Interviewer: The target is an archaeal transcriptional regulator of the PadR-like family, with this sequence: MVELLKCTNKKGKKLGLITIYIFHTLKKKPKSGYEILSEIRQKCGNEWSPSKGTIYPLLKQLEQEQLIRIKNVGPRSKNIFELSPKGRRLLLSMCKEKKELKERFSYFRNLFADILGQEKMDIFNLILEIKETSITKSKKGEVKRILQNCLSKLKKIE

The starting design is a 94-residue minibinder: MSKELRKALEDFGDAYVDASQKGKKYSDLIDEFEDDEDEDDEELLEEAEYLYLRKFVKFEEASFKLLIAFAEEAGDKKNLKRVKKAYKKFVKNQ

The two are predicted to dock like this:
Amino acid sequence: MVELLKCTNKKGKKLGLITIYIFHTLKKKPKSGYEILSEIRQKCGNEWSPSKGTIYPLLKQLEQEQLIRIKNVGPRSKNIFELSPKGRRLLLSMCKEKKELKERFSYFRNLFADILGQEKMDIFNLILEIKETSITKSKKGEVKRILQNCLSKLKKIE
Amino acid sequence: MSKELRKALEDFGDAYVDASQKGKKYSDLIDEFEDDEDEDDEELLEEAEYLYLRKFVKFEEASFKLLIAFAEEAGDKKNLKRVKKAYKKFVKNQ
Repeated sequence: MVELLKCTNKKGKKLGLITIYIFHTLKKKPKSGYEILSEIRQKCGNEWSPSKGTIYPLLKQLEQEQLIRIKNVGPRSKNIFELSPKGRRLLLSMCKEKKELKERFSYFRNLFADILGQEKMDIFNLILEIKETSITKSKKGEVKRILQNCLSKLKKIE
Repeated sequence: MSKELRKALEDFGDAYVDASQKGKKYSDLIDEFEDDEDEDDEELLEEAEYLYLRKFVKFEEASFKLLIAFAEEAGDKKNLKRVKKAYKKFVKNQ
């Protein structure tokens, strides 16, 4: 069962499932309000889909808040909407947060530590930092000489 | 070092750097965007975000392949099974 919430109460503070769907579908391609409504009816059924009296005022509000924008005017003067950069940023913050990416990265760091052991993991991390730093430097000859010196010193360790 | 481990290390190193660079570019644009409300900056931010997220998924895939190669090289059958199961779930969820 899809629970539909009104999101017209606040200026983007509380967005309902209908608004999230609008953002997702417009991220894929620009669409008219009729196309959006037809998609919702197809996916959720008529009993759970919004009326024209709900969806069109919502689209107007989202456009006024610059979360979606009119790309062009199609046949019969119908607006063709697209997701704005502001709307895309808001969608990402609601569905996939920076916190989630940090957790996904931490998962792999821990899994590497489990398999390698902490001592090898520390060396592995240092090698990755060296690679990343080296690639960002413009003076490639100097970077190469530093790394060659480092390798020479490492080879002398018993 | 096996041929498979060497390739997995190379692929992982490239994916790690690529994701790190895209993440830094995205973060830098966020900082600039807070000071500049130009619409062109917003579109640039969106593309940087998409590239970062795409490169992060490639980093995740390379991580699984390297972990599998590490476990195979060490003869660690328990962790090999563990990582292969997690990799299958990752691929399903893409």

Where do they meet?

Designer: Mainly along a hydrophobic, helical surface of the target that includes L101, F105, F108, L111, F112, I115, F124 and L128. The binder's second helix covers much of it, flanked by the first and third. Binder D14, E60 and R82 form salt bridges with target K131, R104 and D114, respectively. All structures and binding effects here are computed, not measured, and may be mistaken.

Interviewer: Each variant changes the template, meaning the best binder so far. Does F12W weaken or strengthen the association?

Designer: It is predicted to weaken it. In the first helix, binder F12 rests against target F112, F124 and L128. Tryptophan keeps the latter two but loses F112, and the binder adopts a different pose. The larger ring may be awkward to fit here, and the template keeps F12.

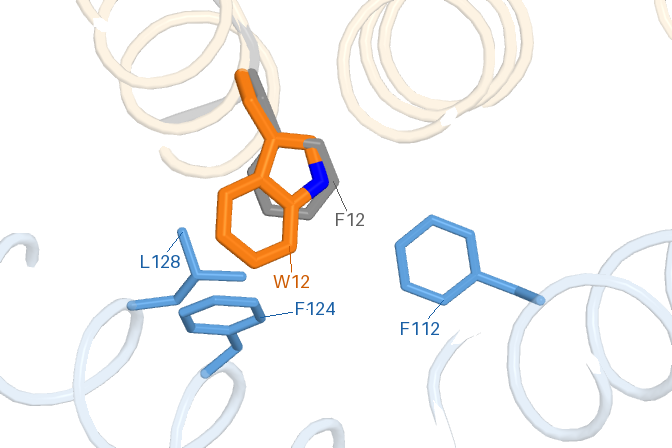
F12W near target F112, F124 and L128, with the old side chain gray, the new one orange and the target's residues blue. Throughout, dashed lines are the polar contacts of just the one model drawn; some don't hold up in repeat predictions, and the text doesn't count them.

Interviewer: Does E49R tend to improve or spoil binding?

Designer: It tends to improve it in the prediction. Binder E49, in the second helix, only grazes target L92. Arginine forms a salt bridge with target E97, and as the binder moves a little, its L53 meets E97 too. A positive charge probably suits this acidic neighbor better than a negative one. This variant becomes the template.

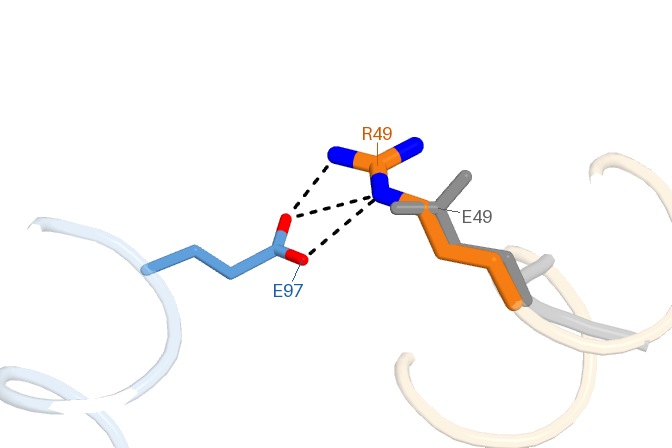
E49R beside target E97.

Interviewer: Does E34Y with E37N give the target a stronger partner?

Designer: No, a roughly equivalent one is predicted. Both sit in a binder loop. E34 lies against target K14, L17 and W48, of which tyrosine retains only K14. Position 37 trades a glancing contact with target K13 for one with K11, while binder L45 picks up target L5. These exchanges seem to matter little, and neither change is kept.

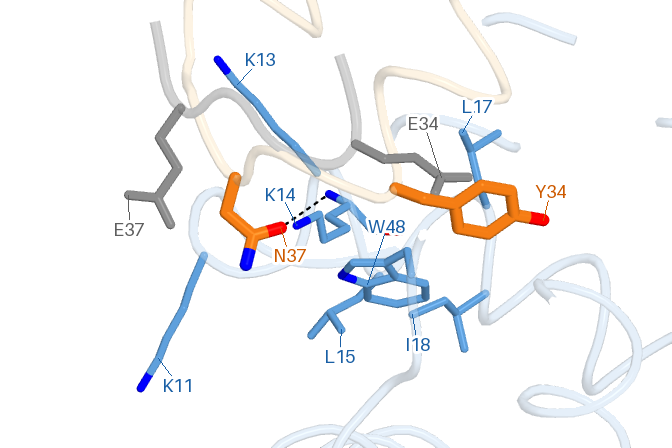
E34Y and E37N, with target K11, K13, K14, L17 and W48.

Interviewer: Is the association weaker or stronger with E37N and N79F together?

Designer: Stronger, as modelled. N37 has no lasting contact with the target. In the third helix, binder N79 meets only target I115, whereas phenylalanine reaches L111, D114 and I115. The binder resettles, with its F70 and D76 gaining I115 and its L67 losing it. An aromatic ring covering hydrophobic surface is a plausible explanation, though no variant tests N79F alone. Both changes enter the template.

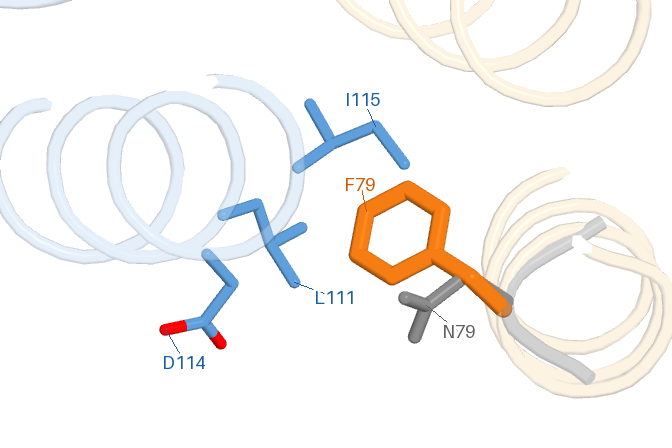
N79F beside target L111, D114 and I115.

Interviewer: Does E34Y alone improve binding or spoil it?

Designer: It seems to do neither in the prediction. In this template, the loop's E34 has no consistent partner on the target. Tyrosine finds target F23 and L90 as the binder repositions, but these hydrophobic contacts bring no clear benefit. The template stands.

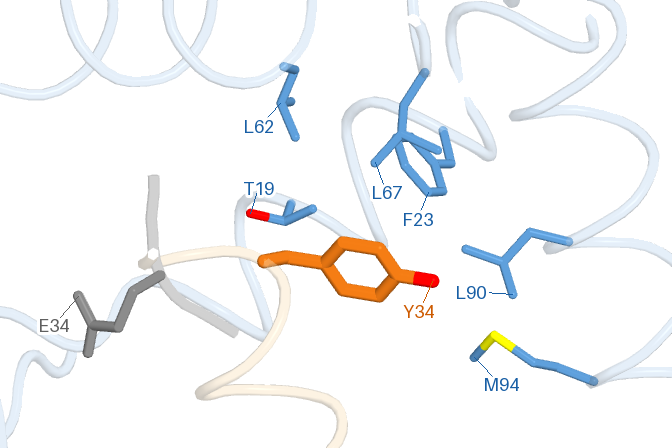
E34Y among target residues including F23 and L90.

Interviewer: Would I30E with D36S make a stronger partner?

Designer: No, the computed result is about equal. Neither original residue engages the target reliably. E30, in the first helix, makes a salt bridge with target K98, and S36, in the loop, a backbone hydrogen bond with target R89. With some movement, binder N37, E39 and E42 also reach target K86, R69 and P85, respectively. Exposed polar contacts compete with water, which may be why they add so little. The changes are dropped.

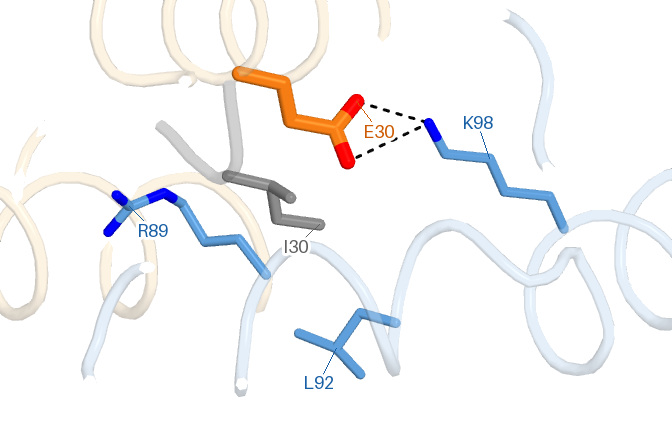
I30E near target R89, L92 and K98.

Interviewer: Do F12H and R49E together weaken or strengthen the association?

Designer: They are predicted to weaken it greatly. Binder H12 loses target F112 and only brushes F124 and L128. E49 gives up target E97 and pairs with K98 and K102 instead, in a different binding arrangement. Those new salt bridges apparently cannot make up for the losses, but I cannot divide the blame between the changes. Neither is kept.

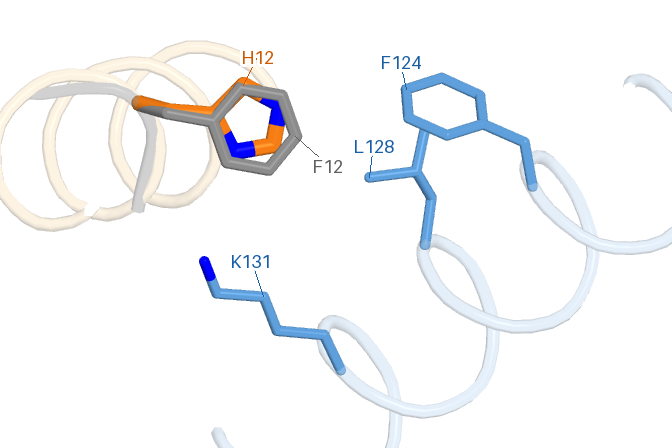
F12H near target F124, L128 and K131.

Interviewer: Does F12Y tend to help binding or harm it?

Designer: Neither, according to the prediction. The binder moves somewhat, yet tyrosine preserves the contacts with target F112, F124 and L128. Its ring matches phenylalanine's, and the added hydroxyl appears to be tolerated. The template keeps F12.

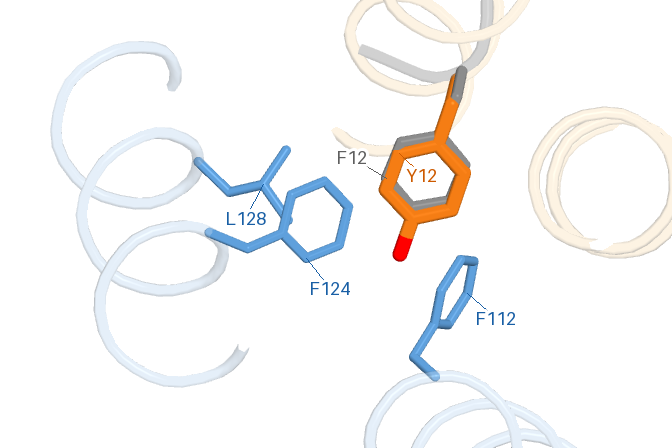
F12Y against target F112, F124 and L128.

Interviewer: Does the target get a stronger partner from S20H with E42D?

Designer: No, a comparable one is expected. Binder S20, in the first helix, hydrogen-bonds to target E132. Histidine keeps that bond and also leans against E132, with some adjustment of the pose. Position 42, in the second helix, makes no persistent contact with either acidic side chain. The interface chemistry is much the same, and the template stays.

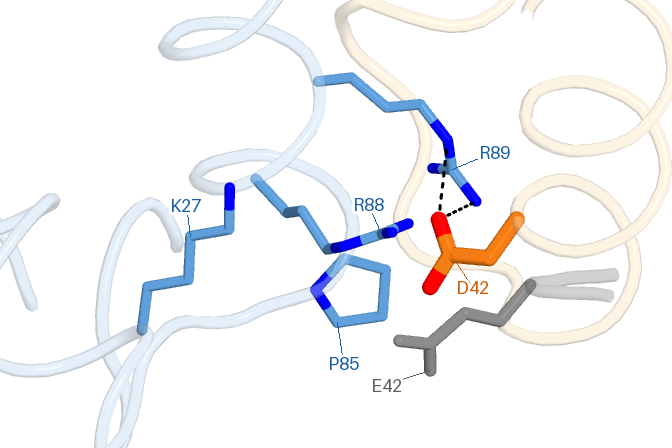
E42D, with target K27, P85, R88 and R89.

Interviewer: What do L67I and A71E do to the strength of association?

Designer: They weaken it sharply in the prediction, and the binder can no longer be placed reliably. In the template's second helix, L67 nestles against target F108, L111 and F112, and A71 skims I115. Isoleucine branches closer to the backbone and may fit poorly, while glutamate brings charge beside a hydrophobic patch. Either could be responsible, and both are discarded.

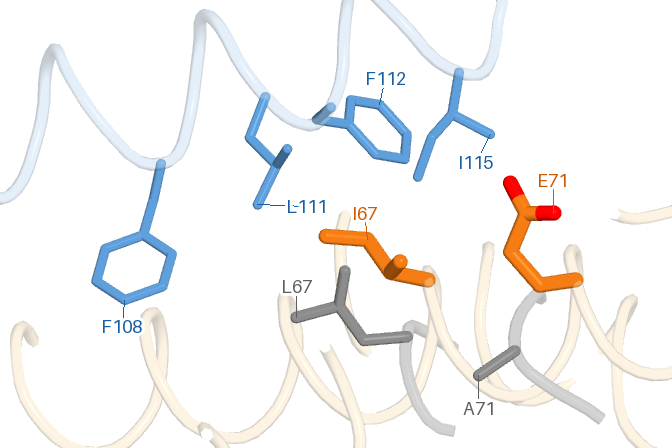
L67I and A71E, with target F108, L111, F112 and I115.

Interviewer: Is binding improved or spoiled by I30V with R49E?

Designer: Badly spoiled, as computed, with no trustworthy arrangement of the complex. Binder I30 has no regular target contact to lose, but R49 holds the salt bridge to target E97. Both variants that restore glutamate there fare much worse, which points to the charge reversal, although each carries a second change. The template is unchanged.

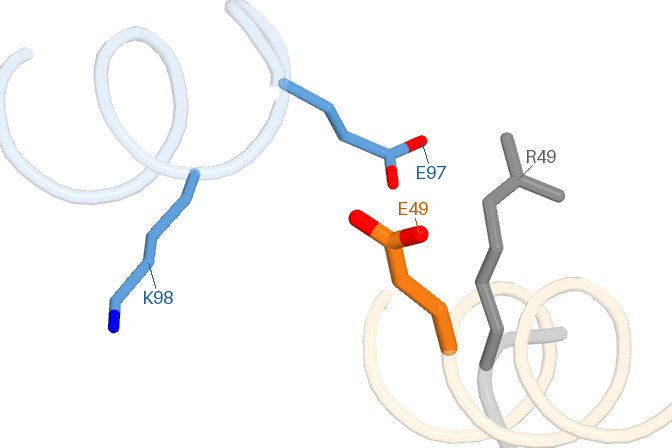
R49E near target E97 and K98.

Interviewer: Does F12H with F59W offer the target a stronger partner?

Designer: Yes, a stronger one is predicted. In the second helix, binder F59 touches target F105, and tryptophan spans both F105 and F108. H12 lets go of target F112 but rests against F124 and L128 as the binder adjusts. The broader ring at 59 may drive the gain, though neither change is tested alone. Since histidine also lacks the F112 contact, that loss by itself probably doesn't explain the F12W result. This variant is the new template.

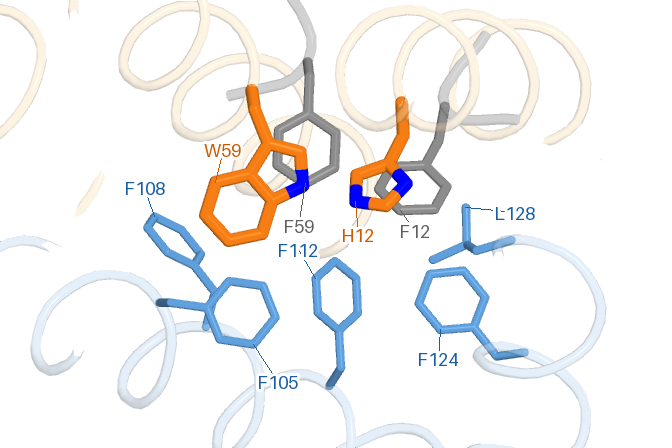
F12H and F59W, with target F105, F108, F112, F124 and L128.

Interviewer: Do E42S and S63Y weaken or strengthen the association?

Designer: They are expected to weaken it severely, and where the binder sits becomes uncertain. Binder E42 has no stable target contact, but the small S63, in the second helix, is tucked against target F108 and F112. I suspect there is no room for tyrosine, though E42S may contribute. Neither goes forward.

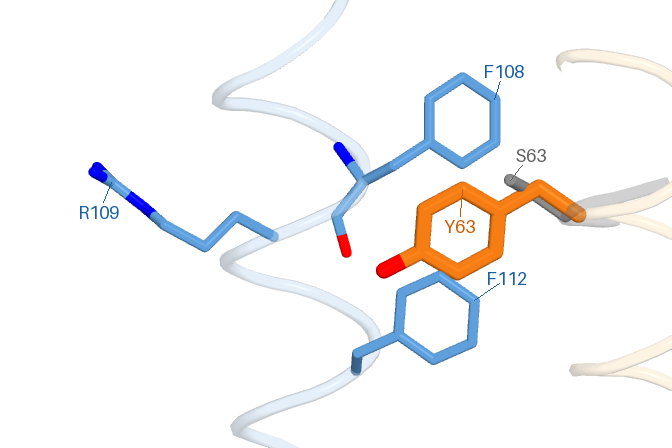
S63Y beside target F108, R109 and F112.

Interviewer: Does L9F with Y52I tend to improve or spoil binding?

Designer: It spoils predicted binding by a wide margin, leaving no dependable model of the complex. Binder L9, in the first helix, lightly touches target F124, and Y52, in the second, lies against target L101. Phenylalanine might crowd the first spot, or isoleucine might fall short at the second. The template keeps both original residues.

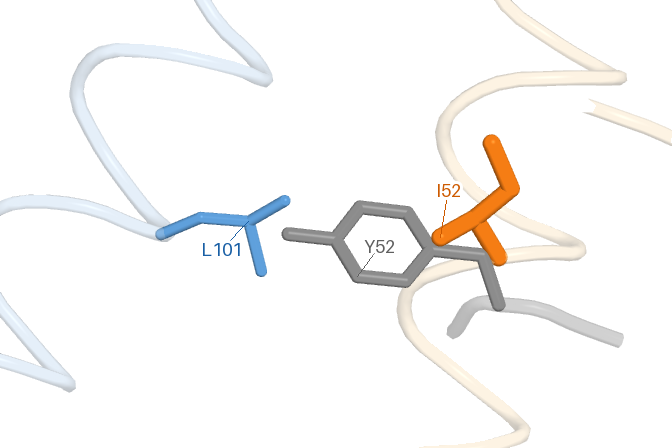
Y52I beside target L101.

Interviewer: Is the binder a stronger partner with N37E and E39Y?

Designer: No, a far weaker one in the prediction. Loop position 37 has no sustained target contact before or after. At position 39, in the second helix, tyrosine adds only a faint contact with target K43, where glutamate has none. The binder moves, but these contacts don't explain so large a drop. The changes are left out.

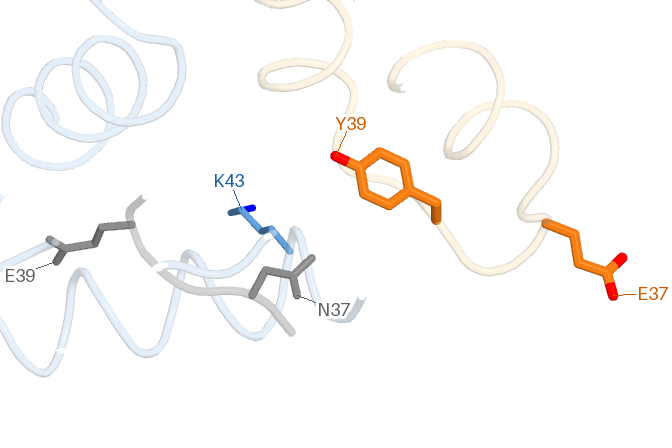
N37E and E39Y, with target K43.

Interviewer: Does E60R make the association weaker or stronger?

Designer: Much weaker, as modelled, with no credible placement of the binder. In the second helix, binder E60 forms a salt bridge with target R104 and lies against F108. Arginine would replace that attraction with repulsion between like charges, which is the likely cause. The template keeps E60.

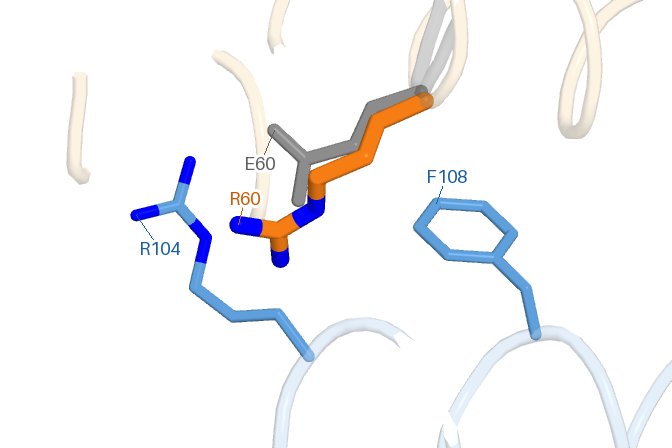
E60R near target R104 and F108.

Interviewer: Does E34H improve or spoil binding?

Designer: It appears to do neither in the prediction. Here the loop's E34 just brushes target K14, L15, G16 and L17, and histidine makes no lasting contact. As with tyrosine, the position seems to matter little, and the template stays.

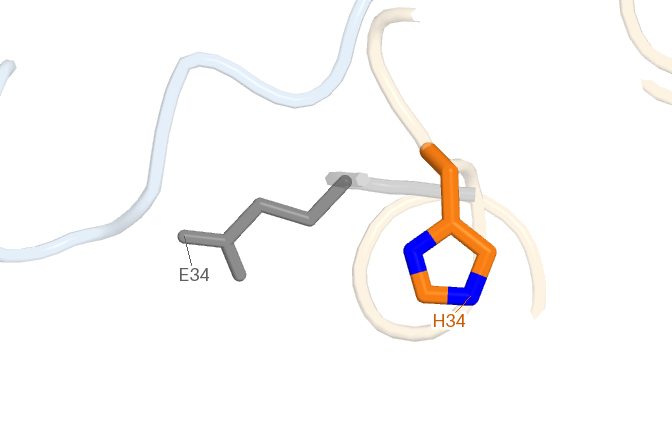
E34H, with no target residue close enough to be drawn.

Interviewer: Which design is best overall?

Designer: The template carrying F12H, E37N, E49R, F59W and N79F. It is predicted to bind far better than the start, and its interface is modelled with confidence: MSKELRKALEDHGDAYVDASQKGKKYSDLIDEFEDDNDEDDEELLEEARYLYLRKFVKWEEASFKLLIAFAEEAGDKKFLKRVKKAYKKFVKNQ

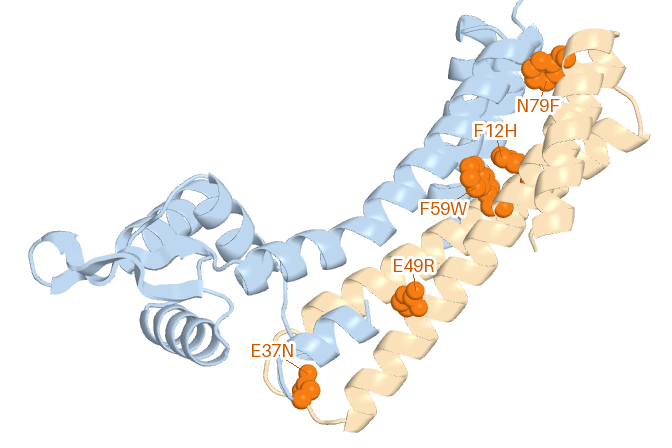
The final complex, with the target pale blue, the binder pale orange and side chains that differ from the start as orange spheres.

Interviewer: What does this target want from a binder?

Designer: The predictions favor a hydrophobic face along the second helix. Binder Y52, L53, F56, W59, F64, L66, L67 and F70 cover the target's surface from L101 to L116, with F79 extending the cover over L111 and I115. Binder position 63 probably needs to stay small. Position 12, against target F124 and L128, accepts phenylalanine, tyrosine or, alongside W59, histidine, while tryptophan is disfavored.

Around that face, they favor matched charges: binder R49 with target E97, and binder E60 with target R104. Binder D14, S20 and R82 also keep their polar links to target K131, E132 and D114, respectively.

They argue against reversing the charge at binder position 60 and probably 49. Paired changes also suggest caution with bulk at 9 or 63, isoleucine at 52 or 67, and charge at 71. Extra contacts from binder positions 30, 34 and 36 bring little predicted gain, yet the result for N37E with E39Y warns that residues outside the main interface cannot always be changed freely.